A mostly helical site on osmotically inducible protein C from Listeriaceae posed a problem of mixed chemistry. Lysines and an arginine lay among leucines and alanines, with an aspartate nearby, so a partner had to accommodate charged and nonpolar groups on one surface. An 88-residue minibinder was varied against this site, with each step applied to the best design so far, the incumbent. All structures and binding outcomes were predicted by computation, and none was measured.

Target sequence: MELVKNGKVLELVHPNGNWTLIKEEGFSPVQITVAAVAACSGYVYQTLLEKKRIELNDITIHTDYEQDQESAVHVLTKINVTFTVDLVDKSNQAKAEKAVHLVKDACPVAKSLDPSIEINEIVVFK

Starting binder: GSESVVDAAERVLELAEEGGSEDDIIDAFDEFFDDAMDDDFSAESYDAVSELMSDDDFRAALKAFFDDDDDLAEAFLSYFERNAEKNQ

A model of the two together, with the target as the first chain:
Amino acid sequence: MELVKNGKVLELVHPNGNWTLIKEEGFSPVQITVAAVAACSGYVYQTLLEKKRIELNDITIHTDYEQDQESAVHVLTKINVTFTVDLVDKSNQAKAEKAVHLVKDACPVAKSLDPSIEINEIVVFK
Amino acid sequence: GSESVVDAAERVLELAEEGGSEDDIIDAFDEFFDDAMDDDFSAESYDAVSELMSDDDFRAALKAFFDDDDDLAEAFLSYFERNAEKNQ
């Protein structure tokens, strides 16, 4: 995996198009960290629902985050992940909601972060 | 509740020991999973479930449910152990 400099910007090299790692033109390094947690959590949740034989029509993920404005480095303090899920069988909503509580314990990206970072994962149903 | 989680765990072990079908074992484990996601059991119930989960046949049922996904299986065990410690 390679990053290259293009002007004053770093780009993550990919054959399908480089990722511009700056907020104004793409996603910042902090935003990529948050996206990695959200994506890992999404894959874990989908796999868990598959083990429980709960079929999805669709899943979308909203994420937001907070940084400590009082510190000089502005470290991450909170990551919120919201799954919006359309279940094939709506009677499974309660089971799917219970299952979401396991997700952060099974997510290697989330578990690799400083444990002081609050990671909240919730599901809503459409 | 505390009674339902122990009963669900006992059902999983019973089916695994009797050589129940894989589908029946997975269904029983799914019911146990749903009860085990609660975090308000008595210390006696956590101890009883922990003993049942140490059985080799129960462990085989757990592996069948997670389809040998060791990361999910370990996460489930860690979640349950953490909740058990909170209620000591």

## Step 1: F33D

Binder Phe33, in helix 2, packed against target Leu48, Lys52, Ala99 and Leu102. The predicted consequence of F33D was greatly weakened binding. No reliable complex emerged, probably because a short, charged side chain could not replace a ring on this largely nonpolar patch.

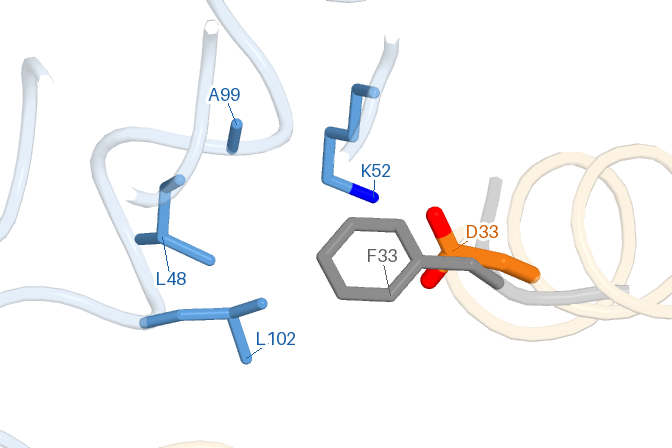
F33D beside target Leu48, Lys52, Ala99 and Leu102, with the old side chain gray, the new one orange and target residues blue. Each close-up shows one of several predicted models, with close polar atoms joined by dashes; the text follows the consensus of the predictions, so the two can differ.

## Step 2: D69E and L72K

The binder's loop residue Asp69 grazed target Thr47 and Lys51, while Leu72, in helix 5, rested on target Thr47 and Leu48. With D69E and L72K, the binder was predicted to bind far more weakly than the incumbent. Glu69 formed a salt bridge with Lys51, but Lys72 kept only Thr47, and binder Phe33 and Ala75 lost their packing on target Leu48 and Leu102, respectively. Disrupted nonpolar packing plausibly outweighed the new ion pair.

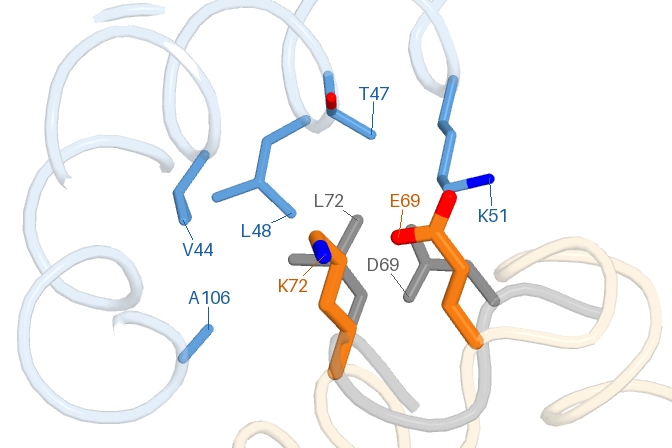
L72K and D69E near target Thr47, Leu48 and Lys51.

## Step 3: F66D and F76L

Binder Phe66, in helix 4, made a backbone hydrogen bond with target Lys51, and Phe76, in helix 5, packed on target Leu102. F66D and F76L rendered the modelled binder much less sticky toward the target. The docking became uncertain. Removing these rings may have disturbed the binder's core as well as its interface.

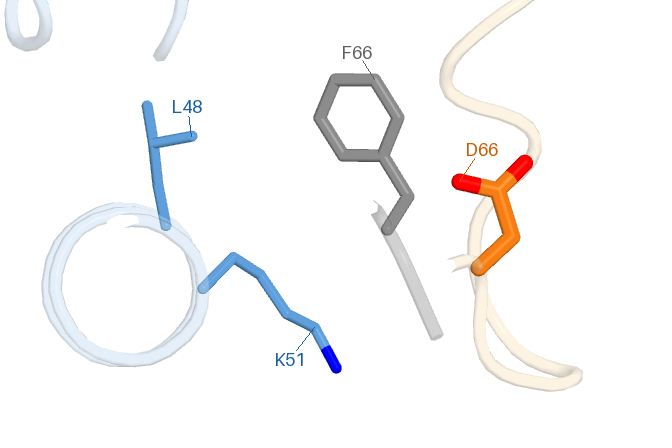
F66D, overlaid on the earlier design's pose, near target Leu48 and Lys51.

## Step 4: M37Y and L72Y

Binder Met37, in helix 2, lay against target Lys98, and binder Leu72 against target Thr47 and Leu48. Given M37Y and L72Y, predicted binding dropped sharply. No dependable pose remained to show whether either bulkier side chain had crowded the interface.

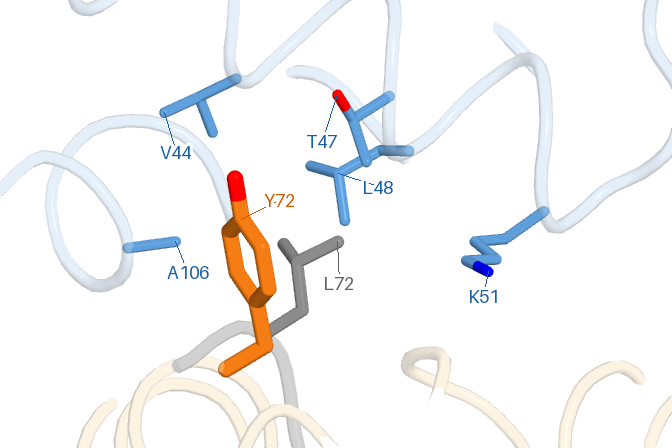
L72Y near target Val44, Thr47, Leu48, Lys51 and Ala106.

## Step 5: D30A and R82A

Binder Asp30, in helix 2, formed salt bridges with target Lys52 and Lys95, and Arg82, in helix 5, paired with target Asp105. Under D30A and R82A, the computed affinity moved steeply downward. The binder could not be placed with confidence. Alanine could sustain none of these ion pairs, although the cost at each position remained unresolved.

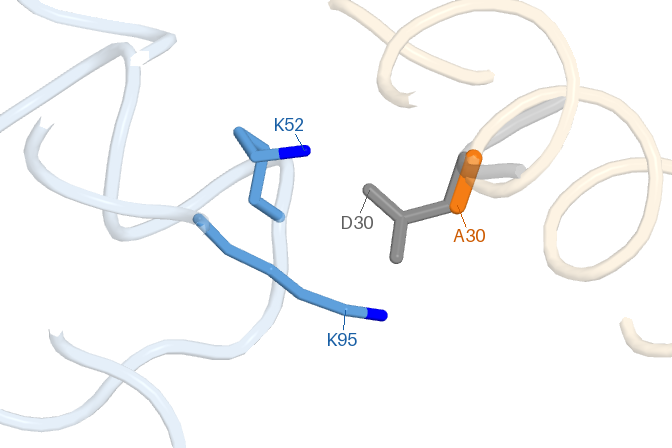
D30A, overlaid on the earlier design's pose, near target Lys52 and Lys95.

## Step 6: D30E and Y79D

Binder Asp30 bridged target Lys52 and Lys95, while Tyr79, in helix 5, packed on target His101 and Leu102. D30E and Y79D yielded a binder expected to grip the target far less firmly. Its position was poorly defined. Asp79 would have removed a ring and brought negative charge near target Asp105, although the longer Glu30 might also have fitted badly.

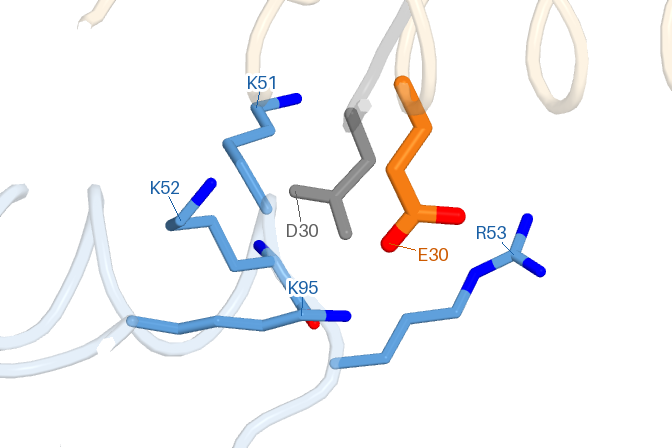
D30E near target Lys51, Lys52, Arg53 and Lys95.

## Step 7: D34A and D67L

Binder Asp34, in helix 2, formed salt bridges with target Lys52 and Lys95 and a backbone hydrogen bond with Lys98. The binder's loop residue Asp67 paired with target Lys51. D34A and D67L severely weakened predicted binding. No credible complex formed, consistent with a loss of charge complementarity to the lysines.

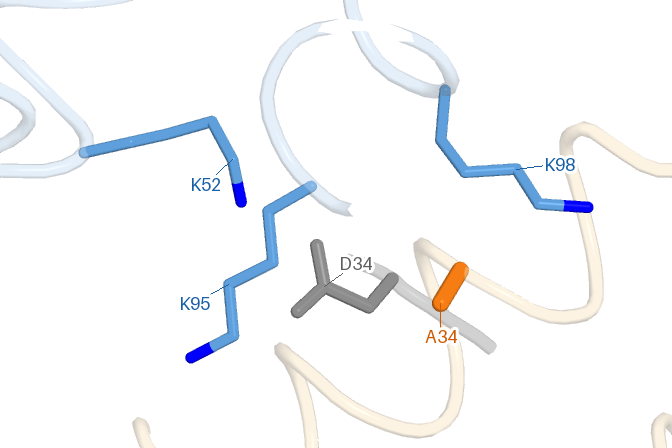
D34A near target Lys52, Lys95 and Lys98.

## Step 8: Y79W

Y79W enlarged the binder ring that lay on target His101 and Leu102. This variant was predicted to bind more weakly than the incumbent. Trp79 retained only Leu102. Binder Met37 gained packing on His101, but Asp34 lost its hydrogen bond to target Lys98, suggesting that the indole shifted the fit.

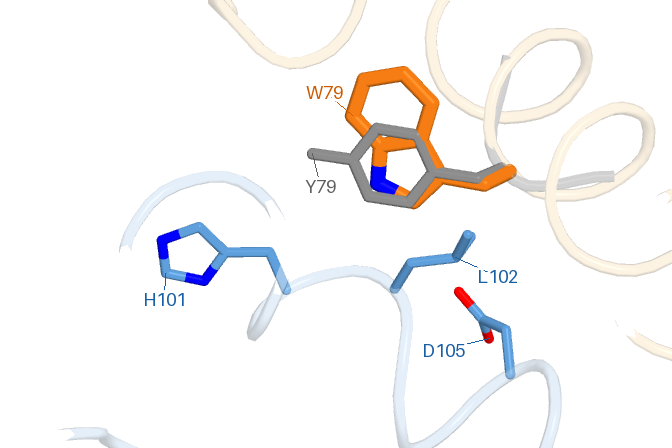
Y79W near target His101, Leu102 and Asp105.

## Step 9: F76M and Y79R

Binder Phe76 and Tyr79 both touched target Leu102, with Tyr79 also covering His101. F76M and Y79R made the binder less sticky in the prediction. Arg79 formed a salt bridge with target Asp105 and a hydrogen bond to the His101 backbone. However, Met76 only brushed Leu102, and binder Ala75 lost its packing there, so poorer coverage of that leucine was a likely cost.

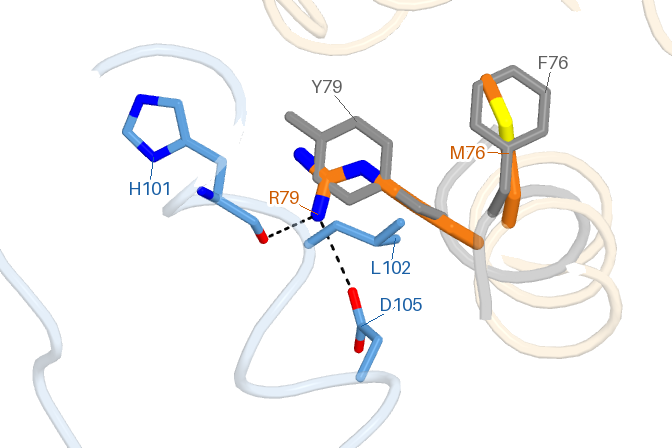
Y79R and F76M near target His101, Leu102 and Asp105.

## Step 10: F65D

Binder Phe65, in helix 4, packed against target Lys51 and Lys52. With F65D, modelled binding fell a long way, leaving no trustworthy pose. Charge attraction apparently could not replace a ring lying along the lysines' hydrocarbon stems, a ring that may also have supported the binder's fold.

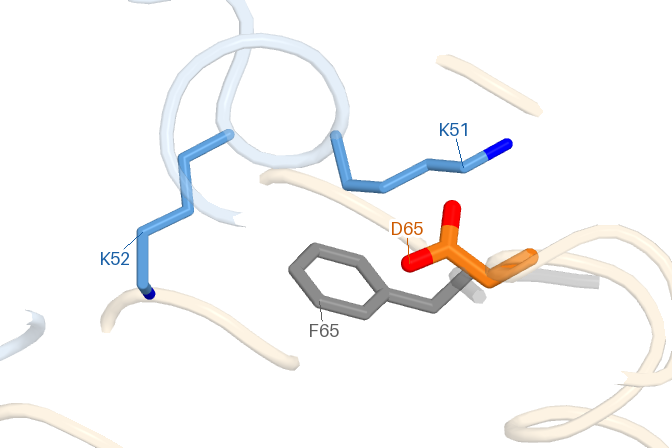
F65D near target Lys51 and Lys52.

## Step 11: Y79R

Y79R alone replaced the binder tyrosine resting on target His101 and Leu102. The predicted affinity moved upward, and this variant became the incumbent. Arg79 hydrogen-bonded to the His101 backbone, packed on Leu102 and formed a salt bridge with target Asp105, although binder Asp27 lost its pairing with target Arg53. Arginine probably suited this boundary by offering both a nonpolar stem and a cationic tip. The comparison also implicated F76M in the decline at step 9.

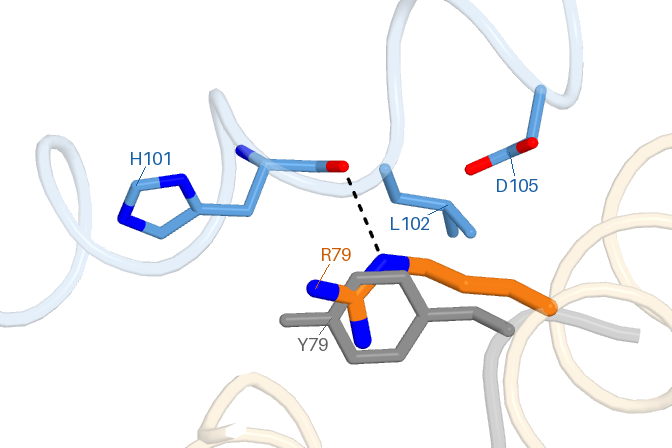
Y79R near target His101, Leu102 and Asp105.

## Step 12: D67Q

Binder Asp67 both packed and paired with target Lys51. D67Q gave a binder computed to hold the target less firmly than the Arg79 incumbent. Gln67 preserved the packing but not the salt bridge, suggesting that the charge mattered.

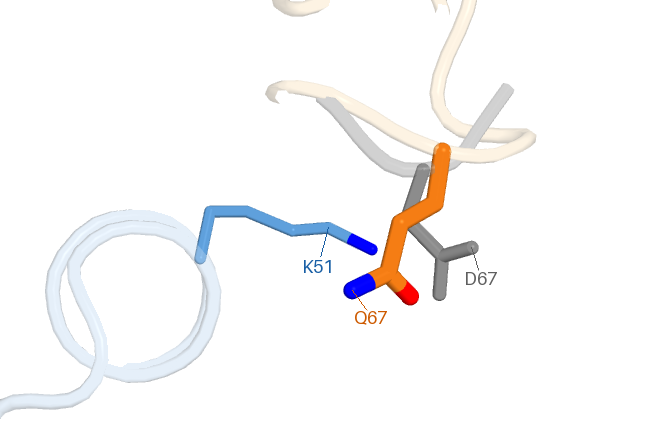
D67Q near target Lys51.

## Step 13: F66M

Binder Phe66 engaged target Lys51 through a backbone hydrogen bond. The predicted result of F66M was much weaker binding. Met66 kept that bond, and small gains and losses elsewhere did not explain so large a decline. The ring may have helped hold the binder's helices in place.

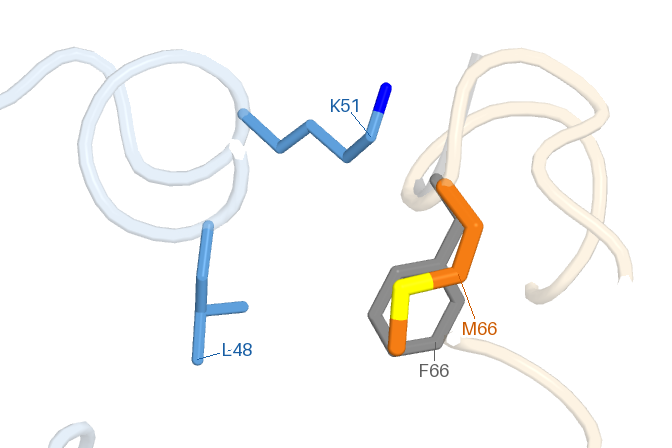
F66M near target Leu48 and Lys51.

## Step 14: E18Q and A60R

Binder Glu18, in helix 1, and Ala60, in helix 4, made no persistent contact with the target. With E18Q and A60R, the binder was expected to bind more weakly than the incumbent. Neither new residue engaged the target, and the contacts offered no clear explanation. A less negative binder may have been less attracted to this cationic site.

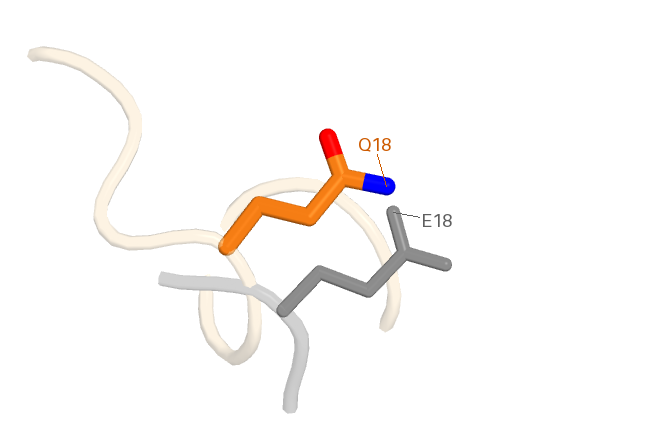
E18Q, with no target residue close enough to be drawn.

## Step 15: I26H and L72Y

Binder Ile26, in helix 2, packed on target Arg53. In this incumbent, Leu72 only skimmed target Thr47, Leu48, Lys51, Leu102 and Ala106. I26H and L72Y rendered the modelled binder stickier, and both were carried forward with Y79R.

His26 packed on target Lys52 and Arg53 and hydrogen-bonded to the Lys51 backbone. Tyr72 settled against Thr47, Leu48, Lys51 and Ala106, and binder Phe66 gained packing on Lys51 and Leu102, though Phe33 lost Leu48. Fuller packing and the added hydrogen bond probably helped, but neither substitution was isolated. That Tyr72 was tolerated here cast suspicion on M37Y in step 4.

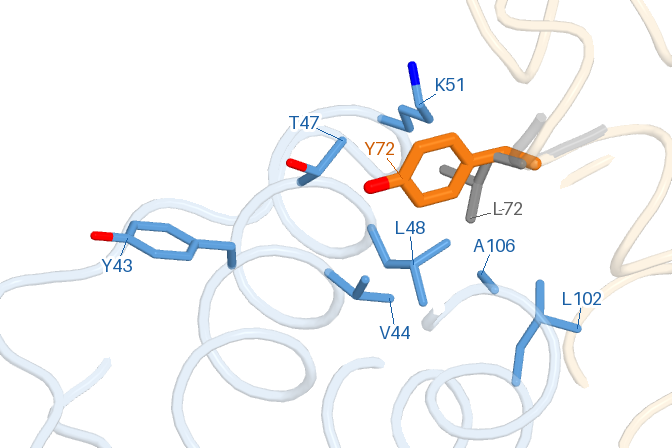
L72Y near target Thr47, Leu48, Lys51, Leu102 and Ala106.

## Step 16: D34E and F66M

Binder Asp34 paired with target Lys52 and Lys95, and Phe66 now packed on target Lys51 and Leu102. Given D34E and F66M, predicted binding dropped markedly. Glu34 traded those salt bridges for pairing with target Lys98, and Met66 retained only the backbone hydrogen bond. Since F66M alone had been costly, the share due to D34E was uncertain.

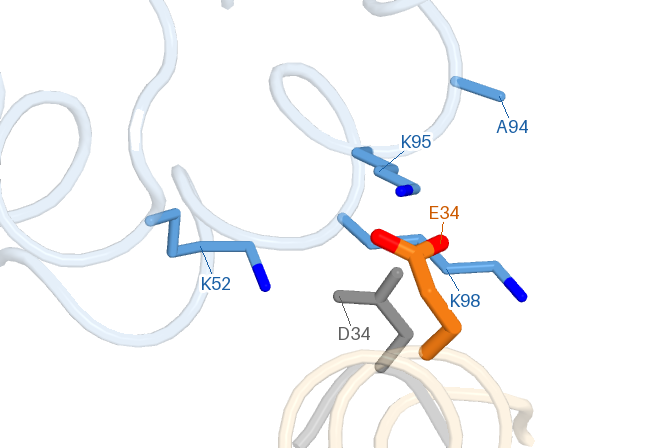
D34E near target Lys52, Lys95 and Lys98.

## What the predictions favored

The best design came from step 15 and carried I26H, L72Y and Y79R. It had a confidently modelled interface and was predicted to bind far better than the starting binder.

Final binder: GSESVVDAAERVLELAEEGGSEDDIHDAFDEFFDDAMDDDFSAESYDAVSELMSDDDFRAALKAFFDDDDDYAEAFLSRFERNAEKNQ

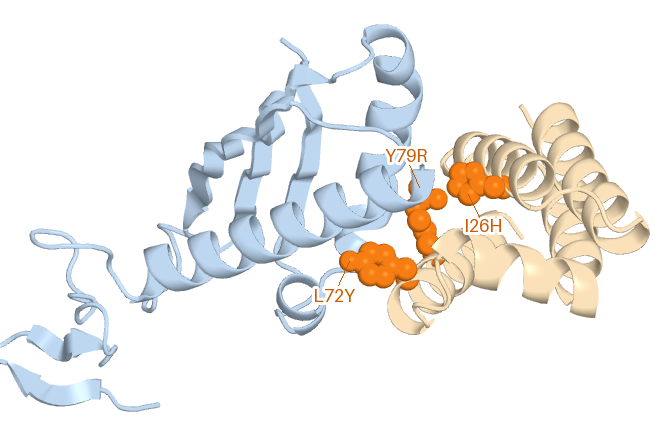
The final complex, with the target pale blue, the binder pale orange and side chains differing from the start as orange spheres.

The predictions favored an aromatic center with charged margins. Phenylalanines at binder positions 33, 65, 66 and 76 covered target Ala99, Leu102 and the stems of Lys51 and Lys52. His26 and Tyr72, favored as a pair, extended that coverage. Binder aspartates at 30, 34 and 67 met target Lys51, Lys52 and Lys95, with the clearest evidence at 67. Near target His101 and Asp105, arginine at binder position 79 was preferred to tyrosine or tryptophan, alongside the retained Arg82.

The changes to avoid, on these predictions, were aspartate in place of the central rings, methionine at binder positions 66 or 76, and neutralizing the acids that faced the target's lysines.